Redesigning a helical minibinder against a Moniliophthora roreri protease-like domain

An exposed phenylalanine sits in the middle of this site, on a target helix that also displays a second phenylalanine, a pair of alanines and several charged side chains. The target is the ubiquitin-like protease family profile domain-containing protein of Moniliophthora roreri, and the sequence used may be a single domain of it. All structures here are computed, and each change in binding is a prediction drawn from the modelled interface, with nothing measured.

Target sequence: MSTPLRVPLVVFQHDLKGHTTRTEHWCLVALFSRERATVFELIGNSDTYGYVCSDSNNFHSSYPSLRGGVKVGSVPENRVEWLKKVLGTVGIHKYDVRRFDCQFWVLAALNMLGSTKLRGVKGNEIVLDGLNEAAIRFELFEERERWERGDDTFQEREYSS

Starting binder, 92 residues: STEAIDQFMEQFAELSDSGVSLDELKTAALDAILEALASGPNGYAEARSLLKQVFEFLAERTDDSDEKDEIFDFLEAVYSLFRQRAQEARRQ

Co-folded model of the target and the binder:
Amino acid sequence: MSTPLRVPLVVFQHDLKGHTTRTEHWCLVALFSRERATVFELIGNSDTYGYVCSDSNNFHSSYPSLRGGVKVGSVPENRVEWLKKVLGTVGIHKYDVRRFDCQFWVLAALNMLGSTKLRGVKGNEIVLDGLNEAAIRFELFEERERWERGDDTFQEREYSS
Amino acid sequence: STEAIDQFMEQFAELSDSGVSLDELKTAALDAILEALASGPNGYAEARSLLKQVFEFLAERTDDSDEKDEIFDFLEAVYSLFRQRAQEARRQ
Repeated sequence: MSTPLRVPLVVFQHDLKGHTTRTEHWCLVALFSRERATVFELIGNSDTYGYVCSDSNNFHSSYPSLRGGVKVGSVPENRVEWLKKVLGTVGIHKYDVRRFDCQFWVLAALNMLGSTKLRGVKGNEIVLDGLNEAAIRFELFEERERWERGDDTFQEREYSS
Repeated sequence: STEAIDQFMEQFAELSDSGVSLDELKTAALDAILEALASGPNGYAEARSLLKQVFEFLAERTDDSDEKDEIFDFLEAVYSLFRQRAQEARRQ
């Protein structure tokens, strides 16, 4: 019986028109290859926020707004459908623009995934690398710099060979 | 070098513990980062490593959202300086 393949769990950032680096759009991604991904994200604005998960077969090629990502953990491939459901339980706080946005949602999701509430789930063993917000933000700034130089960003390095 | 970064971070932590302002901490850090950047062929890597440790140190020690914004502004300003220095090097 083969062990399930583990795929990286990654925070990716998008350069949206009118956003600064602190307010770029973040999503959480289970990345199976450069192009195959499951994306978990908060969409909308302060009065319409909603959780969306979607599957992509053209992740790298269809999103020219991508500005790199940082690996925050790993997940067994066969647990991604469970992860879709669990991430739907992350609290969403409308009408609090100073304190809740898509970036906060991702950080809250990572906090929830690392919580003791999940410690009894057999066989799904999400592994988190323990990066705090500061580390995530620093590596995302570095990823944007790589992109601006024309250097490979995360998905290109991870699935190059 | 790793030893130089460790020595600075020990001094930086002592400075932080002495109660100086965030502006004074940012100034001390920027001076060290610029010195590292100018130090030789590995200067960018050393400046980046020092910036990472300074940023994580400052960010971990505040819960205040205005201070966090100042720390993030500092990070963005240093990256702007890195880009400016890279552009100047290409124009030589």

The central phenylalanine is target F138. In the starting model, binder L51, K52 and F55 from helix 3 and L75 and Y79 from helix 4 gather around it, with R48 also touching. Binder E56 and E60 lie toward target N132, A134 and A135, while R48 and R83 pair with target glutamates farther along. Binder D69 and D73 form salt bridges with target R22. Substitutions are always in the binder, and each mutant is compared with the parent sequence, meaning the best design up to that point.

With K52→Y + E60→S, predicted affinity falls sharply. In the parent, K52 on helix 3 rests against target F138, and E60 hydrogen bonds to target N132. The mutant has no reliable modelled pose, so its contacts are unknown. A rigid ring may fit poorly where a flexible lysine lay, and serine may be too short for the hydrogen bond, but the two effects cannot be separated.

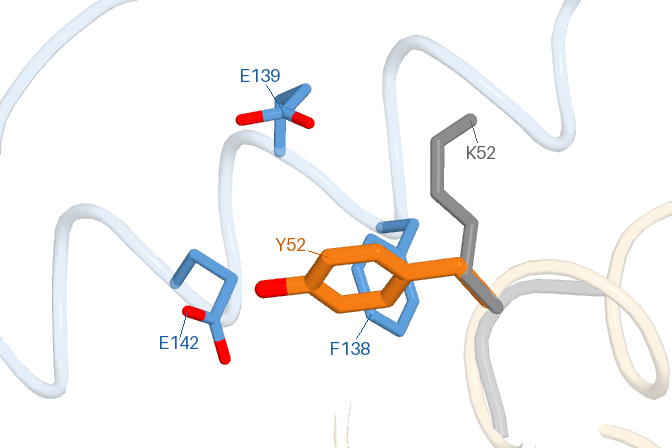
K52→Y overlaid on the parent's pose near target F138, E139 and E142, with the old side chain in gray, the new one in orange and target residues in blue. Throughout, dashed lines are the polar contacts of just the one model drawn; the description keeps to bonds found in a majority of the models.

L51→F + R83→I is computed to be strongly unfavorable. L51 on helix 3 touches target F138, and R83 on helix 4 forms salt bridges with target E145 and E148. The model cannot place the mutant with confidence. Isoleucine has no charge to offer the glutamates, and phenylalanine may crowd F138; either could be responsible.

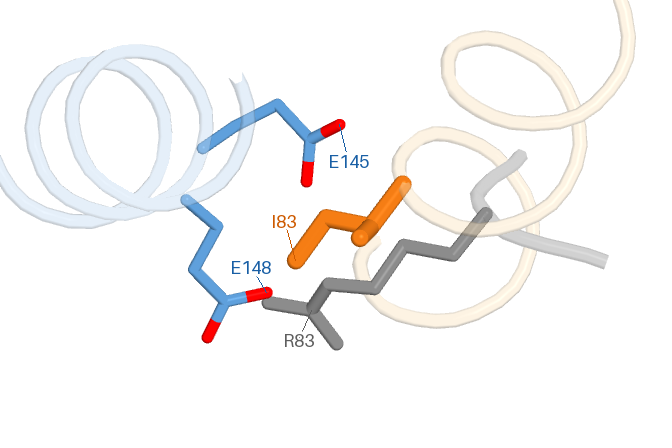
R83→I on the parent's pose, with target E145 and E148.

E60→Q + L75→E brings a large fall in predicted affinity and leaves the pose unresolved. Glutamine could in principle keep the hydrogen bond to target N132. L75 on helix 4 lies against target F138 and F141, where a carboxylate would give up water without gaining a partner. That makes it the likelier culprit, though the pair does not prove it.

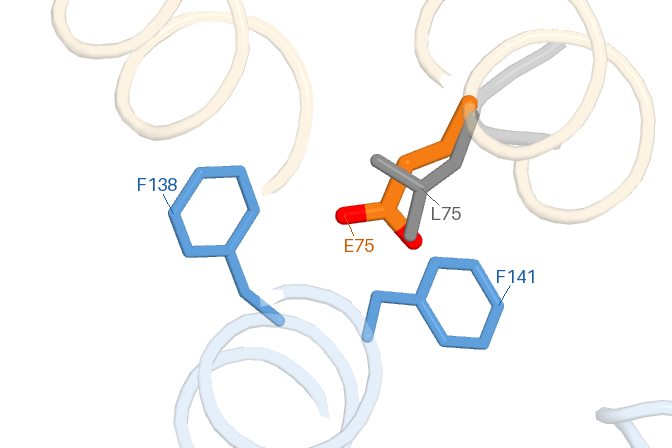
L75→E superimposed on the parent's pose beside target F138 and F141.

E56→D alone is computed to be highly unfavorable. The glutamate on helix 3 lies across target A134 and A135, and no dependable pose emerges once it is shortened. The charge is unchanged, so the loss may reflect less aliphatic surface against the alanines, or aspartate's weaker tendency to form a helix.

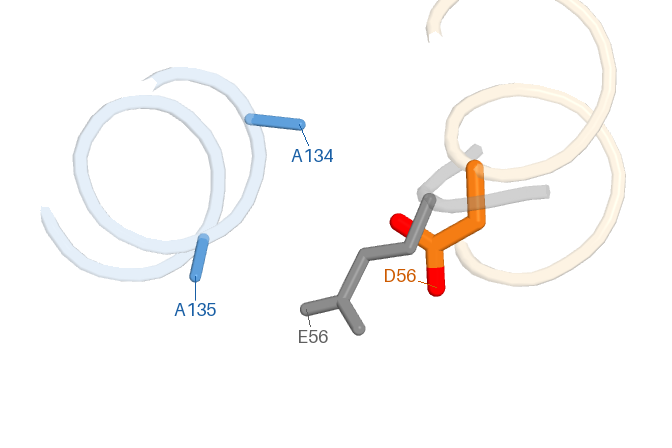
E56→D with target A134 and A135.

For K52→Y + E60→D, predicted affinity again falls steeply, with no settled pose. The parent's contacts with target F138 and N132 are both at stake. Tyrosine at 52 has now fared badly with two different partners, which casts suspicion on it, but both mutants also shorten residue 60.

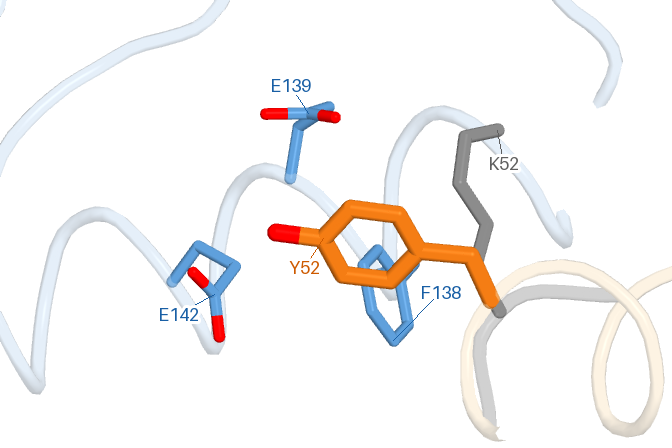
K52→Y from this mutant, set on the parent's pose near target F138, E139 and E142.

K52→D + R83→P is computed to be very unfavorable, and the binder's placement becomes uncertain. Aspartate replaces the long chain lying on target F138 with a short acid near a glutamate-rich surface. Proline cannot make the salt bridges to target E145 and E148 and tends to disrupt helices. Either substitution could account for the result.

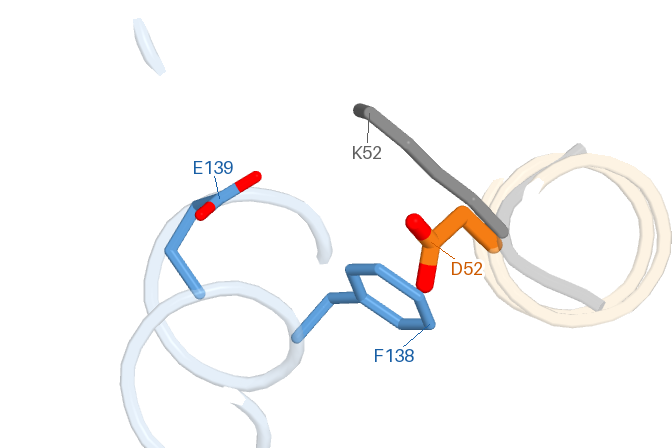
K52→D mapped onto the parent's pose next to target F138 and E139.

Predicted affinity falls with L75→K, plainly though less severely than in the preceding mutants. No trustworthy pose replaces the leucine's contacts with target F138 and F141. Lysine has a hydrocarbon stem, but its charged tip probably suits this aromatic patch poorly.

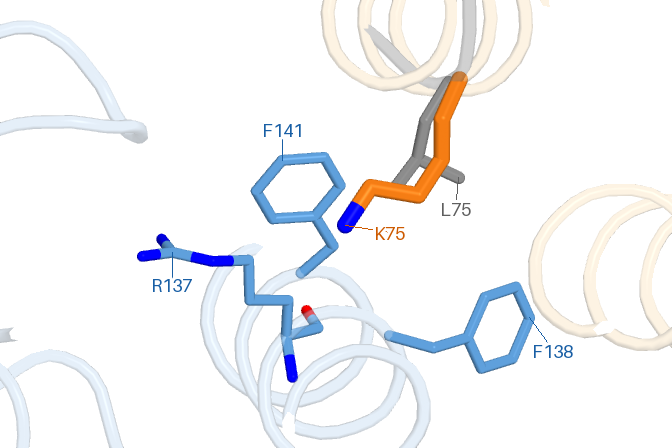
L75→K on the parent's pose, among target R137, F138 and F141.

L75→Y + E76→Y makes predicted affinity fall a long way. Besides the leucine, this removes a helix 4 glutamate that hydrogen bonds to target T21 and leans on target F141. The model finds no convincing arrangement. Two large rings side by side may overfill the space, although neither is tested alone.

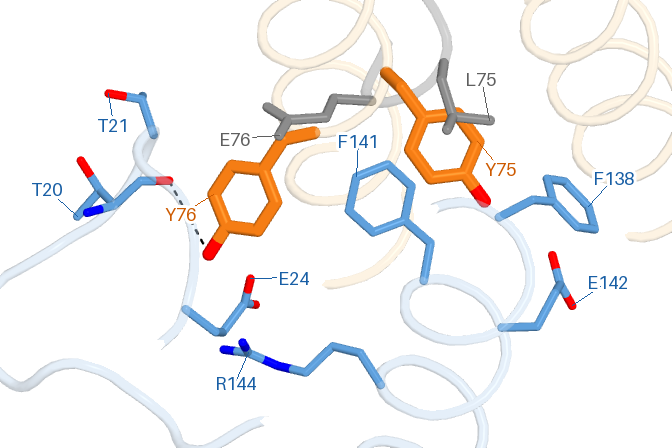
L75→Y + E76→Y with target T20, T21, E24, F138, F141, E142 and R144.

L75→R is computed to be strongly unfavorable, again without a reliable pose. Arginine can stack on aromatic rings, yet here it does not stand in for leucine against target F138 and F141. As with lysine, a long charged side chain seems a poor match for the position.

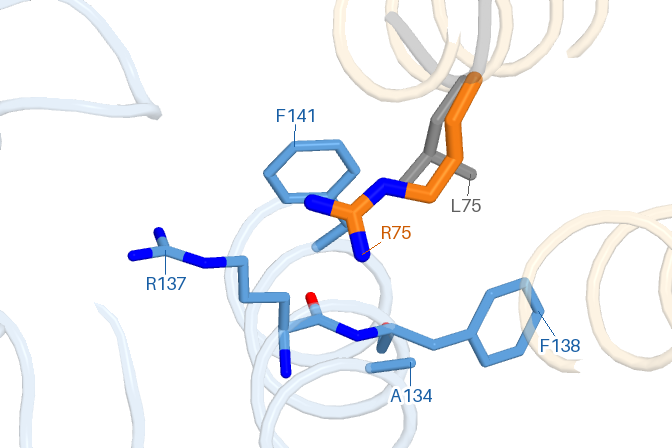
L75→R overlaid on the parent's pose, with target A134, R137, F138 and F141.

With S65→L, predicted affinity rises. The serine on helix 4 has no consistent contact with the target, whereas leucine reaches target R98 and R99 in a loop. Arginine stems offer nonpolar surface, so the gain plausibly comes from extra packing at the edge of the site. This mutant becomes the parent sequence.

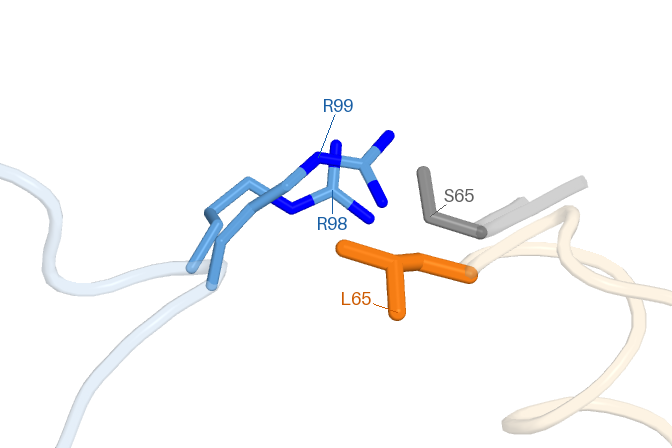
S65→L beside target R98 and R99.

Y79→E on the new parent is computed to be heavily unfavorable. The tyrosine on helix 4 lies along target F141, E142 and E145 and hydrogen bonds to E142. The mutant yields no dependable pose. Glutamate removes the ring and puts a negative charge beside target acids, which likely costs packing and adds repulsion.

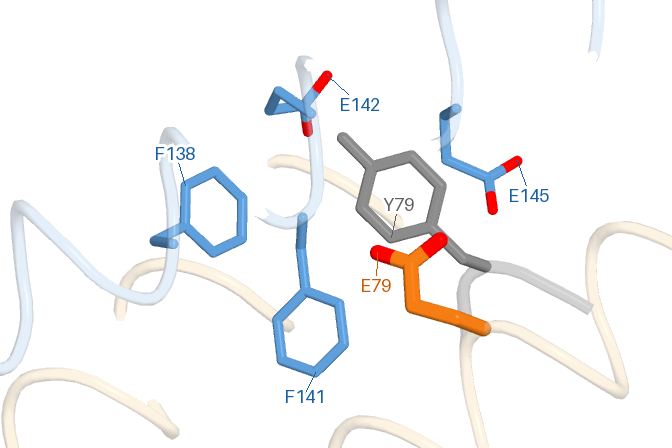
Y79→E with target F138, F141, E142 and E145.

Predicted affinity falls for E56→F. The phenylalanine keeps the contacts with target A134 and A135 and also reaches F138. Elsewhere, binder D69 loses a backbone hydrogen bond to target R22, and D73 and E76 lose their salt bridges to it. The ring may shift how the binder sits, though these contacts do not establish the cause. Both a shorter and a bulkier residue at 56 score below glutamate.

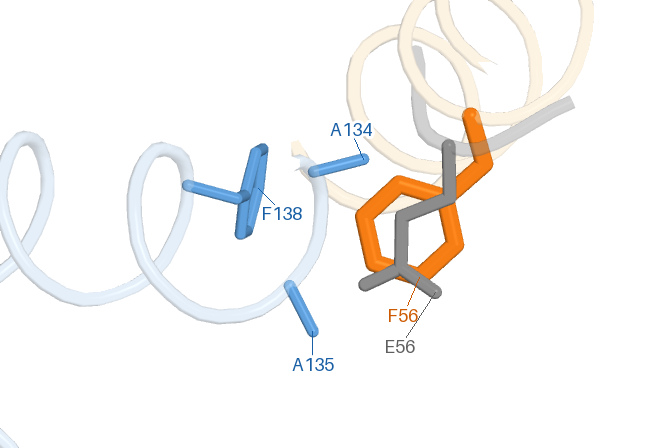
E56→F against target A134, A135 and F138.

A59→K produces a steep fall in predicted affinity. The alanine on helix 3 only grazes target A134, and the lysine mutant cannot be confidently positioned. A positive charge close to target R137 may be unwelcome, although target E133 is also nearby, so the explanation is tentative.

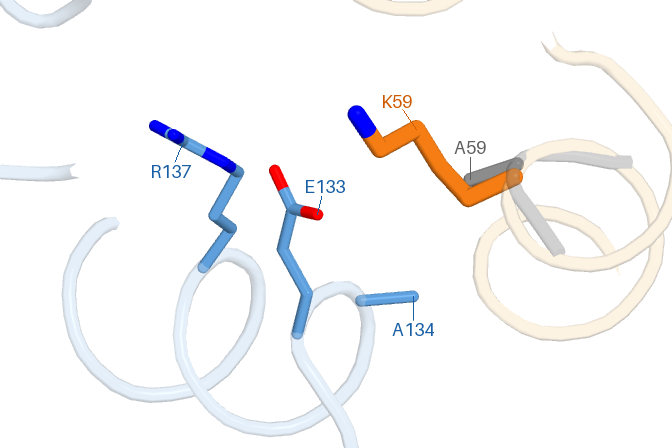
A59→K placed on the parent's pose near target E133, A134 and R137.

L75→G is computed to be very unfavorable and gives no clear pose. Glycine removes the side chain that meets target F138 and F141 and may loosen helix 4. Together with the lysine and arginine mutants, this suggests that the position needs nonpolar bulk as well as freedom from charge.

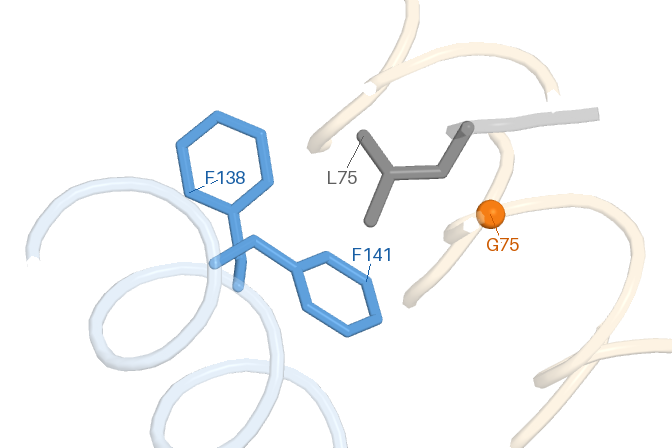
L75→G facing target F138 and F141.

E60→S + E76→K is computed to be favorable. In the current parent, E60 contacts target N132 and A134 and hydrogen bonds to the A134 backbone; serine only brushes those residues. K76 stays against target F141 but gives up the glutamate's hydrogen bond to T21 and salt bridge to R22. Binder D69 also lets go of target R22, and L51 leaves F138.

These losses do not explain the gain. Removing two acids may suit a glutamate-rich target helix, but neither substitution can be credited alone. The result does show that serine at 60 can be tolerated and that these R22 contacts are dispensable in this setting. Both substitutions join L65 in the parent sequence.

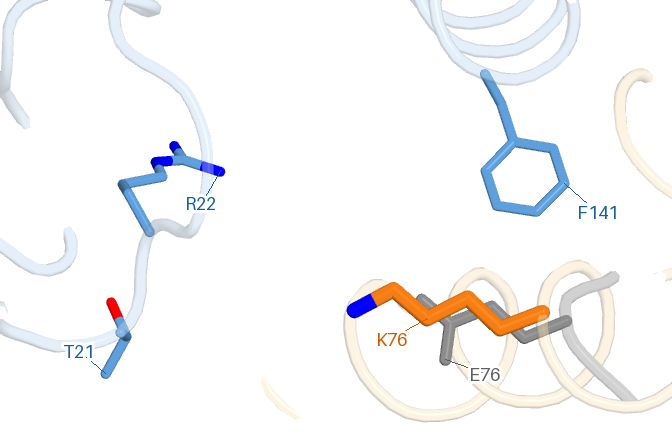
E76→K with target T21, R22 and F141.

With A59→Y, predicted affinity rises sharply. Where alanine hardly reaches target A134, tyrosine lies against E133, A134 and R137 and hydrogen bonds to both E133 and R137. A neutral ring with a hydroxyl can cover this surface and engage either charge, which may be why it fares so differently from lysine, although lysine was tried in an earlier parent. The substitution is kept.

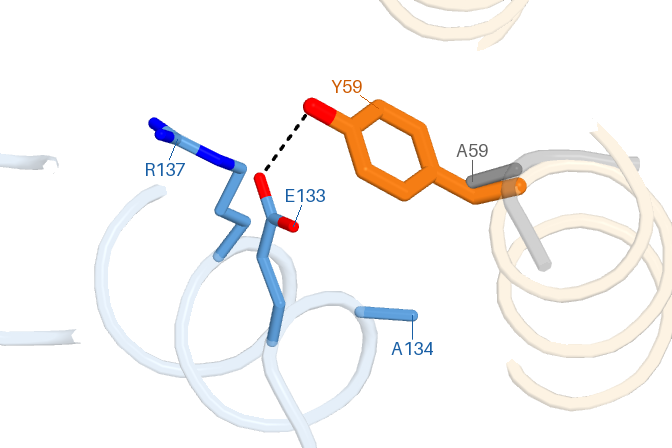
A59→Y among target E133, A134 and R137.

The best design overall carries A59→Y + E60→S + S65→L + E76→K. Its predicted affinity is far above that of the starting binder, and its interface is modelled with confidence.

Final binder: STEAIDQFMEQFAELSDSGVSLDELKTAALDAILEALASGPNGYAEARSLLKQVFEFLYSRTDDLDEKDEIFDFLKAVYSLFRQRAQEARRQ

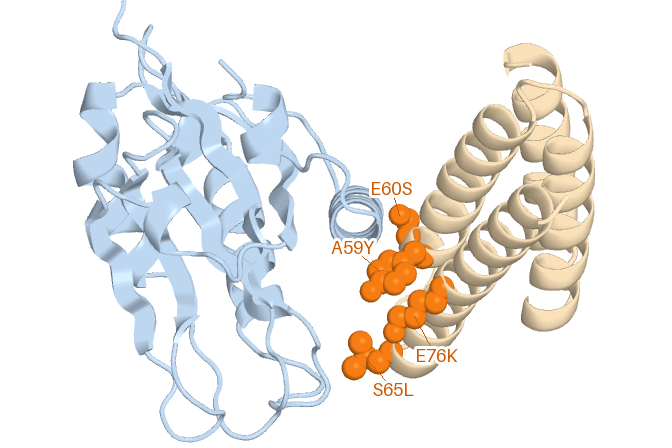
The whole final complex, with the target in pale blue, the binder in pale orange and side chains that differ from the start as orange spheres.

The predictions favor a nonpolar center over target F138 and F141. In the final model, binder K52, F55 and L75 cover F138, while F72, L75, K76 and Y79 cover F141. Leucine at 75 and tyrosine at 79 have the best support from single substitutions, and the tyrosine also hydrogen bonds to target E142. Glutamate is the preferred residue among those tried at 56, over target A134 and A135. The edges reward a tyrosine at 59 against target E133 and R137, and a leucine at 65 against target R98.

Around this center, the final model pairs opposite charges: binder R48 with target E142, R83 with E145, K68 with E133, and D66 and D69 with R98. None of these pairs is tested alone, and R48 also sits near the like charge of target R146. The predictions argue against charged residues or glycine at 75, glutamate at 79, lysine at 59, and aspartate or phenylalanine at 56. Substitutions at 51, 52 and 83 appear only in unfavorable double mutants, so keeping those residues is a reasonable default on weaker evidence.